The target is the DUF4242 domain-containing protein from an Actinomycetota bacterium.

Target sequence: MGYYMLFQHSPGAASDTPLGIHVRKADVNALCVFSSGEAAATARDAAAPDYYMEAVTPDDVVSLAAIHGVDVVALDAYQAKPTTLVRTVDVVEALTS

Starting nanobody (VHH) sequence: QVQLQESGGGLVQAGGSLRLSCAASGSTSNIFVMGWYRQAPGKEREQVAGITRDGGTDYADSVKGRFTISRDNDTVYLQMNSLKPEDTAVYYCAAYVFYRTRPPTLDYYWGQGTQVTVSS

The predicted pose of the binder on its target:
């Protein structure tokens, strides 16, 4: 099963900025991850039309979370189903099962 | 802030129907999706159905073809037909809000729950 993230080109930076979301109830920042290209495209159109989509592995997600100082992933935001919050320590298990 | 008020639960015989309602009030303009979860005793809460502001819908496989979600402004309905004993659960309304901050902000709200009991 493939996962996707959305990125904004970051002029002057070594790497592009992944789409994040602030989770108000927990007062944390999370990375947005999508369980299909269709889900990522829906979120891009709803919230981030200038971002581009890239396929990622669960290990890529963990690496990006560490780089950006976040401990939570928001899985499938902007869909007709509720967004699933996953702690980064659980990402590999949650996204590979 | 958003408040959710559920109604319409009750006792019904297998094969029967119920219609649940969830009225959202408060700061509702940024609600992106509303929907229903359910939780049976000893089981985890599971997603049942959701509907976006644009009318997009999603259903759990176990209820497809029997349940229909619909929306009228800030009130969401779940029409439950062909009910089975395994549909017995507390049904919770939920609302997910996405604010257009930078970065975007996710907030979410739950109702108190309404009991649905399907007898054989």
């Amino acid at each position: 099963m493939g996962y996707y993230m959305l990125f904004q080109h970051s002029p002057g930076a070594a790497s592009d900025t992944p789409l994040g979301i602030h989770v108000r109830k927990a007062d944390v920042n999370a990375l947005c991850v999508f369980s299909s290209g269709e889900a990522a495209a829906t979120a891009r159109d709803a919230a981030a039309p200038d971002y581009y989509m890239e396929a990622v592995t669960p290990d890529d997600v963990v690496s990006l979370a560490a780089i950006h100082g976040v401990d939570v992933v928001a899985l499938d935001a902007y869909q007709a189903k509720p967004t699933t919050l996953v702690r980064t320590v659980d990402v590999v298990e949650a996204l590979t099962s | 802030q958003v408040q959710l008020q559920e109604s319409g639960g009750g006792l019904v015989q297998a094969g029967g129907s119920l219609r649940l309602s969830c009225a959202a009030s408060g700061s509702t303009s940024n609600i992106f999706v509303m929907g229903w979860y359910r939780q049976a005793p000893g089981k985890e809460r599971e997603q049942v159905a959701g509907i976006t502001r644009d009318g997009g819908t999603d259903y759990a496989d176990s209820v497809k073809g029997r349940f229909t979600i619909s929306r009228d402004n800030d009130t969401v309905y779940l029409q439950m037909n062909s009910l089975k004993p395994e549909d017995t659960a507390v049904y919770y309304c939920a609302a997910y809000v996405f604010y257009r901050t930078r970065p975007p902000t996710l907030d979410y709200y739950w109702g108190q729950g309404t009991q649905v009991t399907v007898s054989s």

All structures and effects here are computed rather than measured, and each effect reflects how a prediction model rates the interface.

The first mutant carries G56S, in CDR2 of the binder (residues are numbered sequentially along each chain). G56 only grazes target A80. Relative to the starting design, the predicted effect is neutral. Serine makes the same marginal contact, so its hydroxyl probably has little to work with. The starting design remains the parent, the best design so far, from which each mutant is made and against which it is judged.

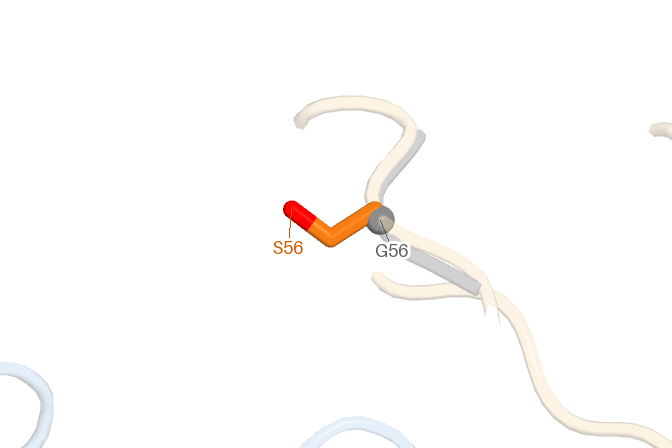
G56S is shown with the old side chain in gray and the new in orange; target residues, blue in close-ups, are too distant to be drawn here. These views use one predicted model apiece and draw its polar contacts as dashes; the description keeps to bonds found in a majority of the models.

The next mutant combines D54G in CDR2 with F98Y in CDR3. Binder D54 has no stable contact with the target, while F98 rests against target I21, A77 and Y78. The predicted effect is positive, and both mutations pass into the new parent.

G54 also stays out of contact. Y98 keeps A77 and Y78, lets go of I21 and forms a hydrogen bond to the backbone of target Y78. Nearby, binder P103 picks up target I21, and binder L106 loses target T83. Tyrosine adds a hydroxyl while preserving the aromatic ring, so the new bond is a plausible source of the gain, but neither mutation is tested alone.

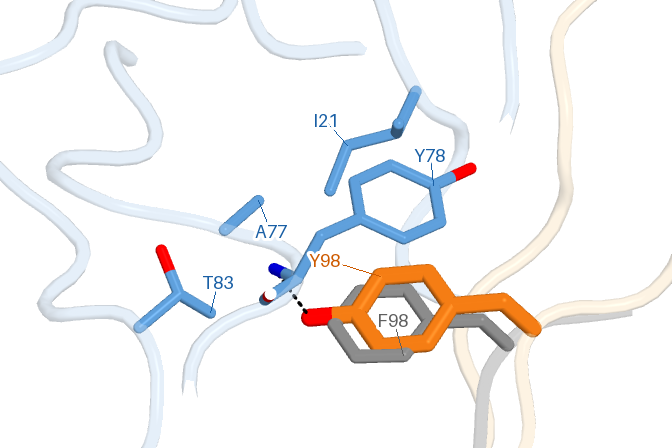
F98Y is shown with target I21, A77, Y78 and T83.

Now consider F32R in CDR1 together with P104G in CDR3. In the parent, F32 lies against target A46 and Y78, and P104 touches target I21 while its backbone hydrogen-bonds to that of H22. The pair has a strongly negative predicted effect. The binder can no longer be placed reliably on the target, so there are no new contacts to read. Arginine puts a charge where an aromatic ring packed, and glycine loosens a backbone that proline restrained; either could be responsible.

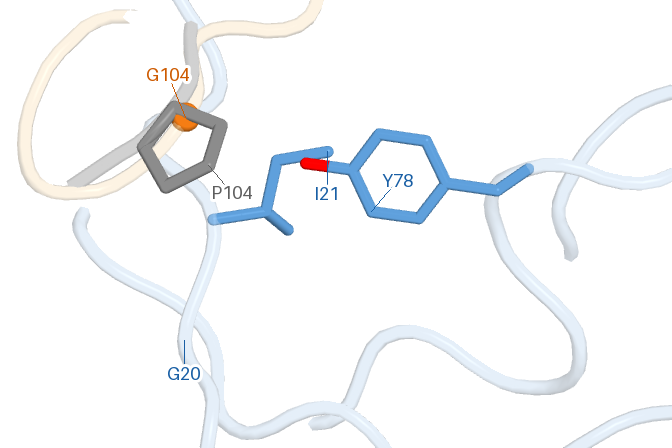
P104G appears beside target G20, I21 and Y78.

Another mutant pairs D58W in CDR2 with Y98L. Binder D58 sits against target A80 and K81, and Y98 contacts target A77 and Y78, with its bond to the Y78 backbone. Here the predicted effect is strongly negative, and the model settles on no dependable arrangement of the complex. Leucine lacks both the ring and the hydroxyl of tyrosine, which may be the cause, although this mutant alone cannot rule out the bulky tryptophan.

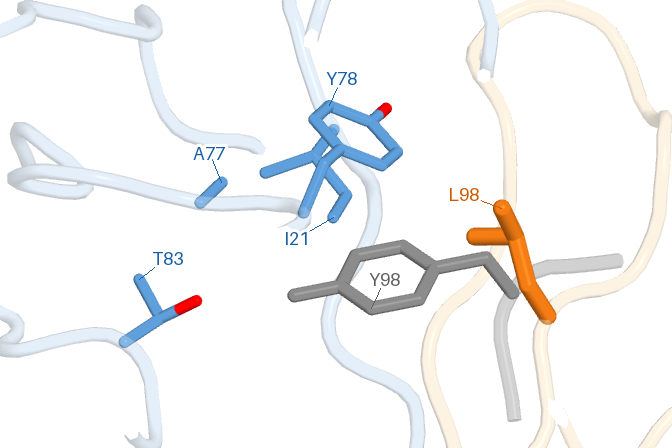
Y98L is drawn among target I21, A77, Y78 and T83.

Y98T changes only the tyrosine that lies against target A77 and Y78. Its predicted effect is negative. Threonine still touches target Y78 and hydrogen-bonds to it, but the A77 contact and the bond to the Y78 backbone are gone. The neighbors adjust: binder P104 meets target L19, binder L106 meets target Y78, and binder F32 leaves target A46. A short side chain apparently cannot put its hydroxyl where tyrosine does, or cover the same surface.

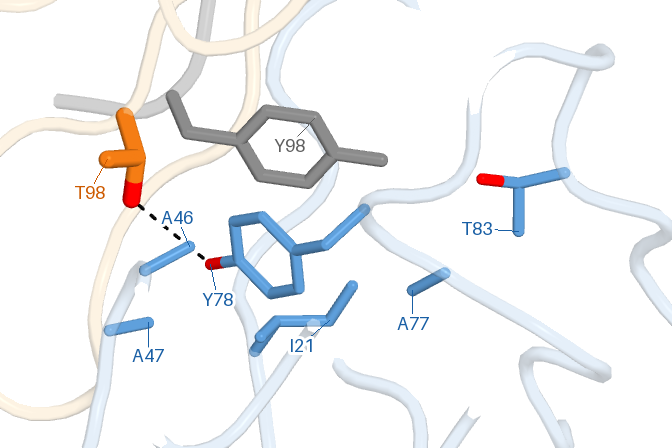
Y98T is shown with target residues including I21, A46, A77 and Y78.

D58Y puts an aromatic ring in place of the CDR2 aspartate beside target A80 and K81. The prediction is essentially unchanged, and the parent is kept. Tyrosine touches the same two residues. An aspartate near a lysine can look important, but no salt bridge is modelled between them, and the result suggests that the charge is dispensable.

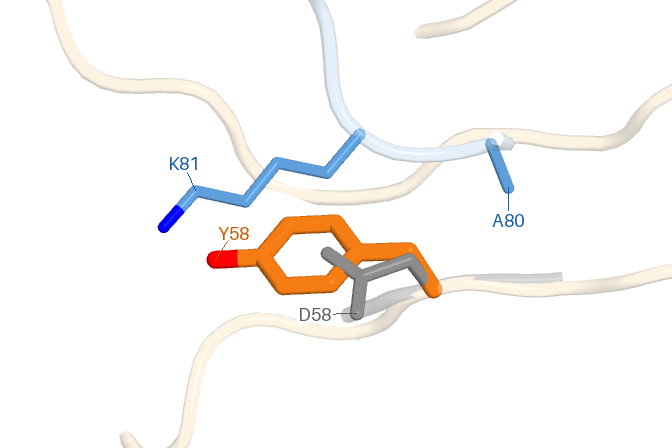
D58Y appears next to target A80 and K81.

Take T52Y in CDR2 with L106Q in CDR3. Binder T52 touches target A80. L106 lies against target I21 and V23, and its backbone hydrogen-bonds to the backbones of H22 and R24, pairing with that target strand. Together the mutations have a strongly negative predicted effect.

Y52 reaches target T42, Q79 and A80 and bonds to the A80 backbone. Q106 keeps I21 and the strand pairing and adds a hydrogen bond to target T83, but gives up V23. Meanwhile binder Q47 and Y96 both lose target P82, and binder D58 loses target K81. The larger residue at 52 may displace this target loop, or glutamine may be too polar for the surface at I21 and V23. New hydrogen bonds do not by themselves guarantee a gain.

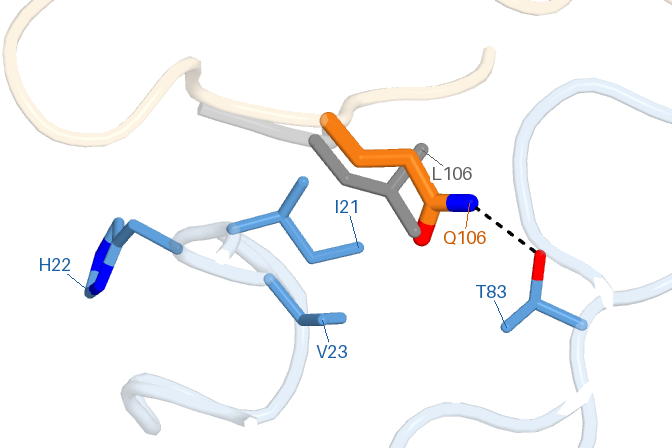
L106Q is drawn with target I21, H22, V23 and T83.

Y98M with L106G alters two CDR3 side chains, the first resting on target A77 and Y78 and the second on target I21 and V23. The predicted effect is negative by a wide margin, with no trustworthy placement of the binder. Methionine cannot supply the tyrosine hydroxyl, and glycine removes the leucine side chain while making the paired backbone more flexible. Both losses could matter, and their shares cannot be separated.

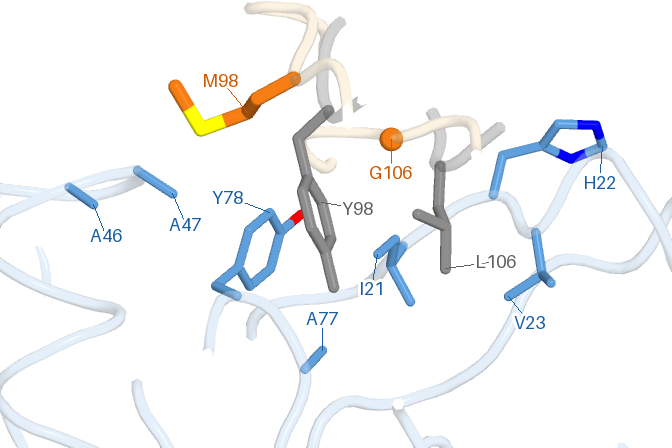
L106G and Y98M are shown with target residues including I21, V23, A77 and Y78.

Y98I substitutes a branched hydrocarbon for the tyrosine that touches target A77 and bonds to the Y78 backbone. This gives a strongly negative predicted effect. Isoleucine retains only packing against target Y78, although binder P103 gains a contact with target G20. Hydrophobicity alone seems insufficient at position 98, where a flat ring and its reach are likely to count.

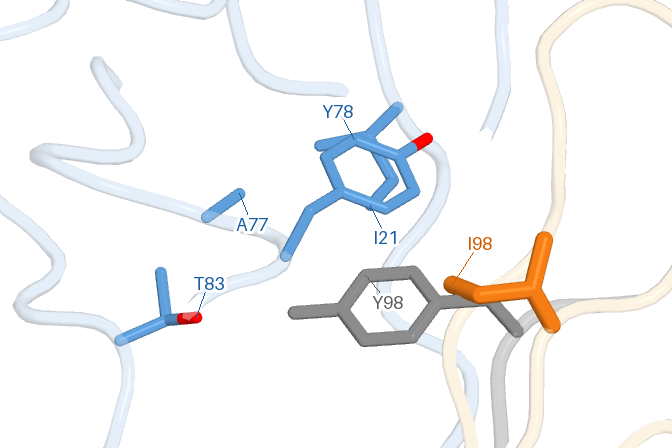
Y98I appears among target I21, A77, Y78 and T83.

Y98R offers the same site, at target A77 and Y78, a long, positively charged side chain. The effect is predicted to be strongly negative, and the binder's position becomes uncertain. Arginine has length and can donate hydrogen bonds, but its charge may be costly to bury against this largely nonpolar patch.

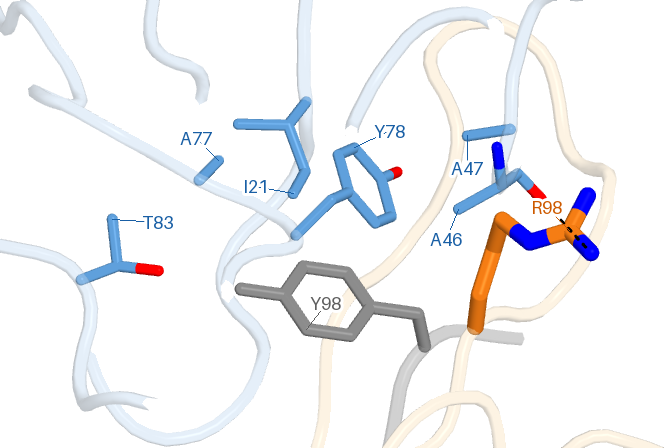
Y98R is drawn with target residues including I21, A77, Y78 and T83.

T105W and L106Y enlarge adjacent CDR3 residues. Binder T105 contacts target H22 and R24, while L106 contacts I21 and V23, whose side chains project from the other face of the same strand. For this pair the predicted effect is strongly negative.

W105 keeps H22 and R24, and Y106 keeps the leucine's packing and backbone bonds while adding target T83. Binder Y108 gains a backbone hydrogen bond with target K25, but binder Q47 loses target P82 and binder P103 loses target I21. These modest shifts do not explain so large a drop.

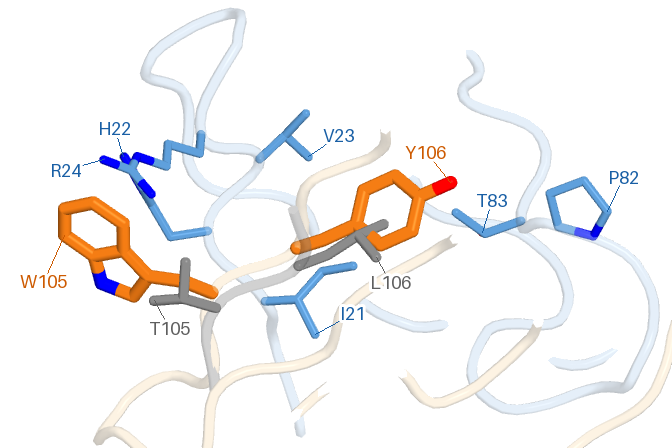
T105W and L106Y are shown with target I21, H22, V23, R24, P82 and T83.

The next mutant joins D58W to L106Y, replacing the aspartate at target A80 and K81 and the leucine at target I21 and V23. The predicted effect is neutral, so neither is carried forward. W58 keeps the aspartate's partners, and Y106 again adds target T83. Binder Y98 gains target I21, binder D107 and Y108 make further contacts with target K25, and framework Y37 loses target P82.

This helps in reading two earlier mutants. Since D58W and L106Y are tolerated together, Y98L and T105W become the likelier causes of the losses in their respective pairs, provided the effects are roughly independent.

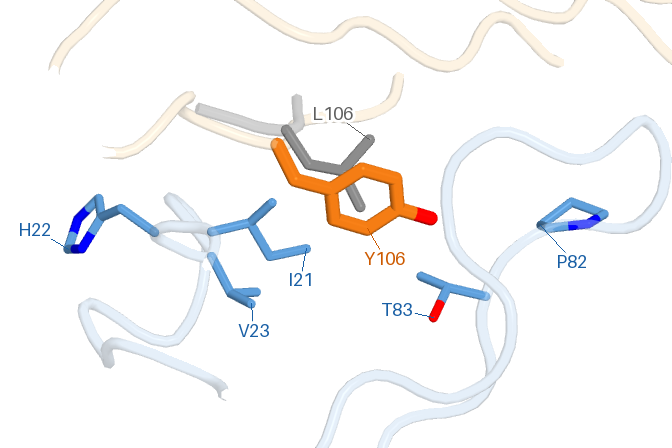
L106Y appears with target I21, H22, V23, P82 and T83.

Y108L changes a CDR3 tyrosine that lies against target K25. A negative effect is predicted. Leucine finds no lasting contact, the salt bridge between binder D107 and target K25 disappears, and binder Y37 loses target P82. An aromatic ring can support the hydrocarbon stem of a lysine, so Y108 may help hold K25 in position for D107.

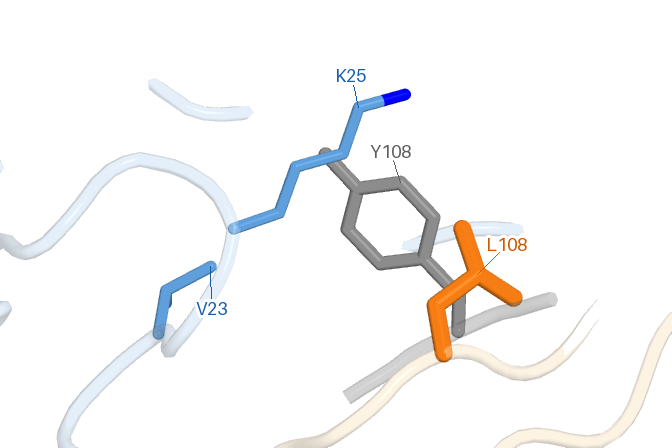
Y108L is drawn beside target V23 and K25.

One position along, Y109F removes the hydroxyl from a CDR3 residue with no consistent target contact. The predicted effect is negligible, and the parent stands. Phenylalanine just brushes target K25, which suggests that the hydroxyl contributes little at this edge of the interface.

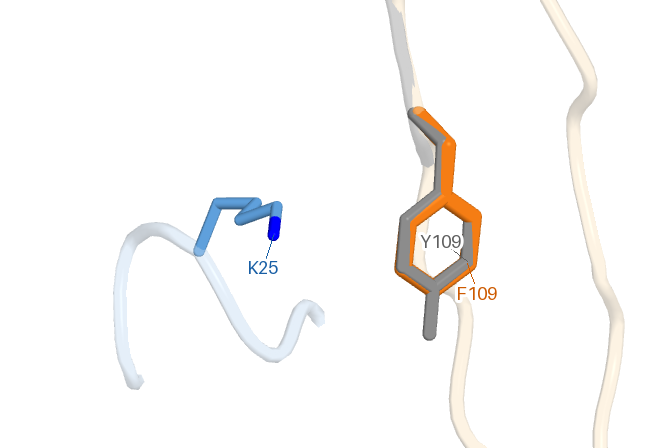
Y109F is shown with target K25.

L106W places a large fused ring where leucine meets target I21 and V23. The predicted effect is positive, and this mutant becomes the parent. Tryptophan keeps both contacts and the backbone bonds to target H22 and R24, and extends to target T83 and L85. Binder D107 now also packs against target K25, and binder Y108 gains a backbone hydrogen bond with it.

The indole probably fills the space between two target strands more completely than leucine does. The neutral mutant containing L106Y also gains the T83 and K25 contacts, so reaching L85 may be what sets tryptophan apart.

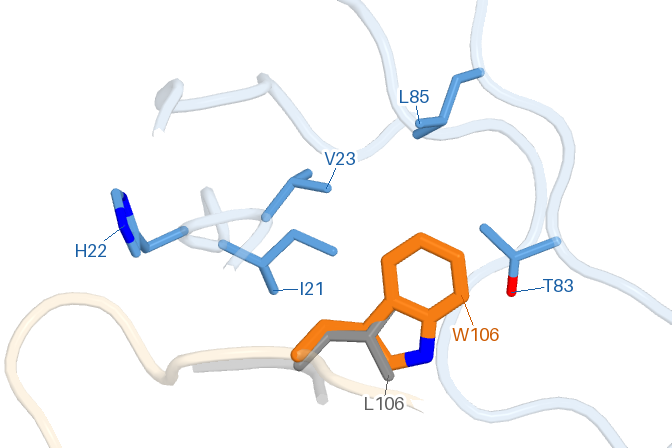
L106W appears among target I21, H22, V23, T83 and L85.

Y96S shortens a CDR3 residue whose ring rests on target P82. Against the new parent, the predicted effect is neutral, and the mutation is not kept. Serine makes no persistent contact with the target, so the tyrosine's packing against the proline seems to be worth little.

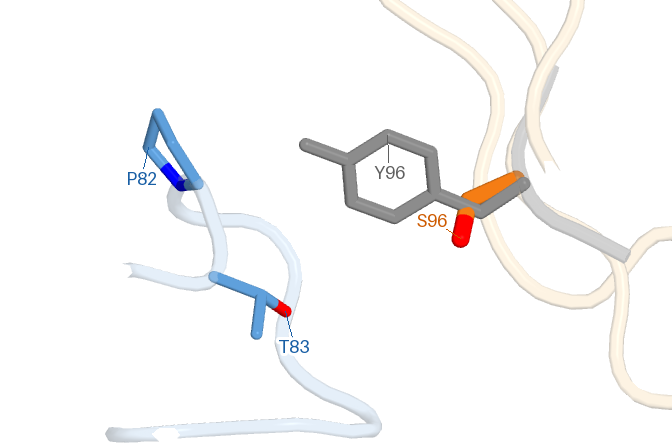
Y96S is drawn with target P82 and T83.

Y98D introduces a short acid in place of the tyrosine, which in this parent touches target I21, A77 and Y78 and bonds to the Y78 backbone. The predicted effect is strongly negative. Aspartate touches and hydrogen-bonds to Y78, but loses the backbone bond and the other two partners.

The surroundings shift as well. Binder P104 gains target L19 and I21, and binder W106 gains target A77, while binder F32, P103 and T105 lose target A46, I21 and H22, respectively. Aspartate and threonine make similar contacts at 98, so the larger penalty here may reflect burial of a charge, though the two mutants have different parents.

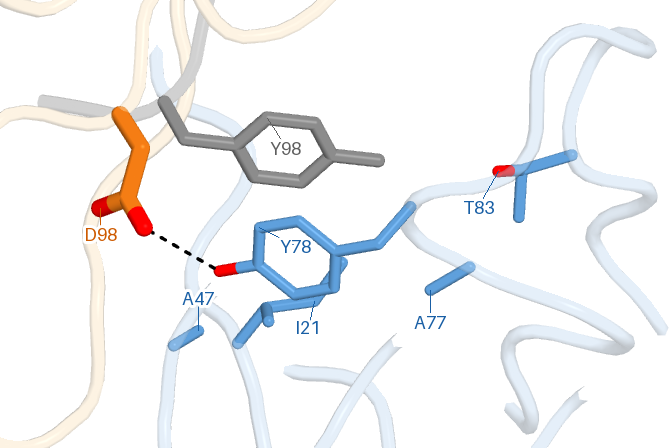
Y98D is shown with target I21, A47, A77, Y78 and T83.

Y96E puts an acid in place of the binder tyrosine beside target P82. Its predicted effect is positive, and the mutation is kept. Glutamate gives up P82 and hydrogen-bonds to both the backbone and the side chain of target T83, while binder F32 gains target Q79. Because removing the ring with serine is neutral, the benefit probably comes from these new bonds, which the longer glutamate can reach far enough to make.

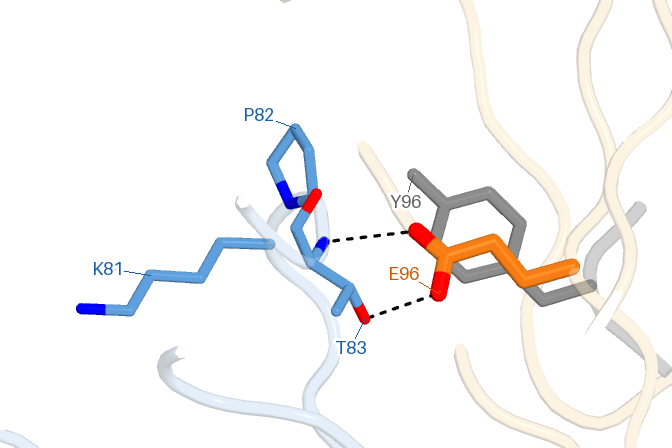
Y96E appears beside target K81, P82 and T83.

The best design overall carries D54G, Y96E, F98Y and L106W. Their combined predicted effect relative to the start is strongly positive, and the interface is modelled with confidence.

Final sequence: QVQLQESGGGLVQAGGSLRLSCAASGSTSNIFVMGWYRQAPGKEREQVAGITRGGGTDYADSVKGRFTISRDNDTVYLQMNSLKPEDTAVYYCAAEVYYRTRPPTWDYYWGQGTQVTVSS

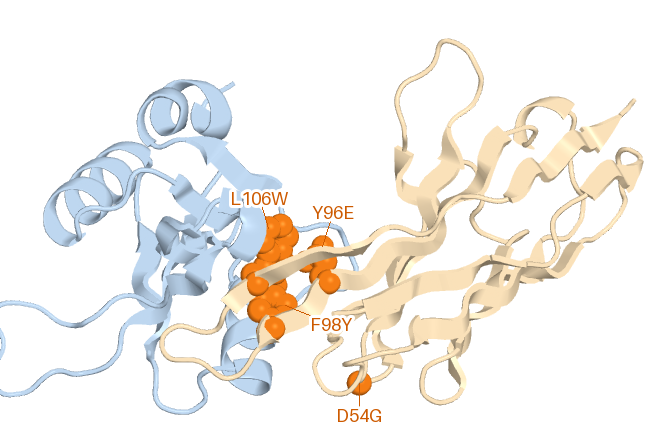
The whole final complex is shown with the target in pale blue, the binder in pale orange and the side chains that differ from the start as orange spheres.

Against this target, the predictions favor an interface carried mainly by CDR3. The backbones of binder P104 and W106 pair with the target strand at H22 and R24, and position 106 does best with tryptophan, large enough to span target I21, V23, T83 and L85. Position 98 favors an aromatic ring, with tyrosine also bonding to the backbone of target Y78. Position 96 favors glutamate, which can accept hydrogen bonds from target T83. Target K25 is met by an acid at binder 107 and a ring at 108, where tyrosine is preferred to leucine.

The substitutions tried at binder 56, 58 and 109 appear to offer little either way. The predictions argue against small, aliphatic or charged residues at 98. With less certainty, because the evidence comes from double mutants, they also discourage glycine or glutamine at 106, bulky rings at 52 and 105, and arginine at 32 combined with glycine at 104.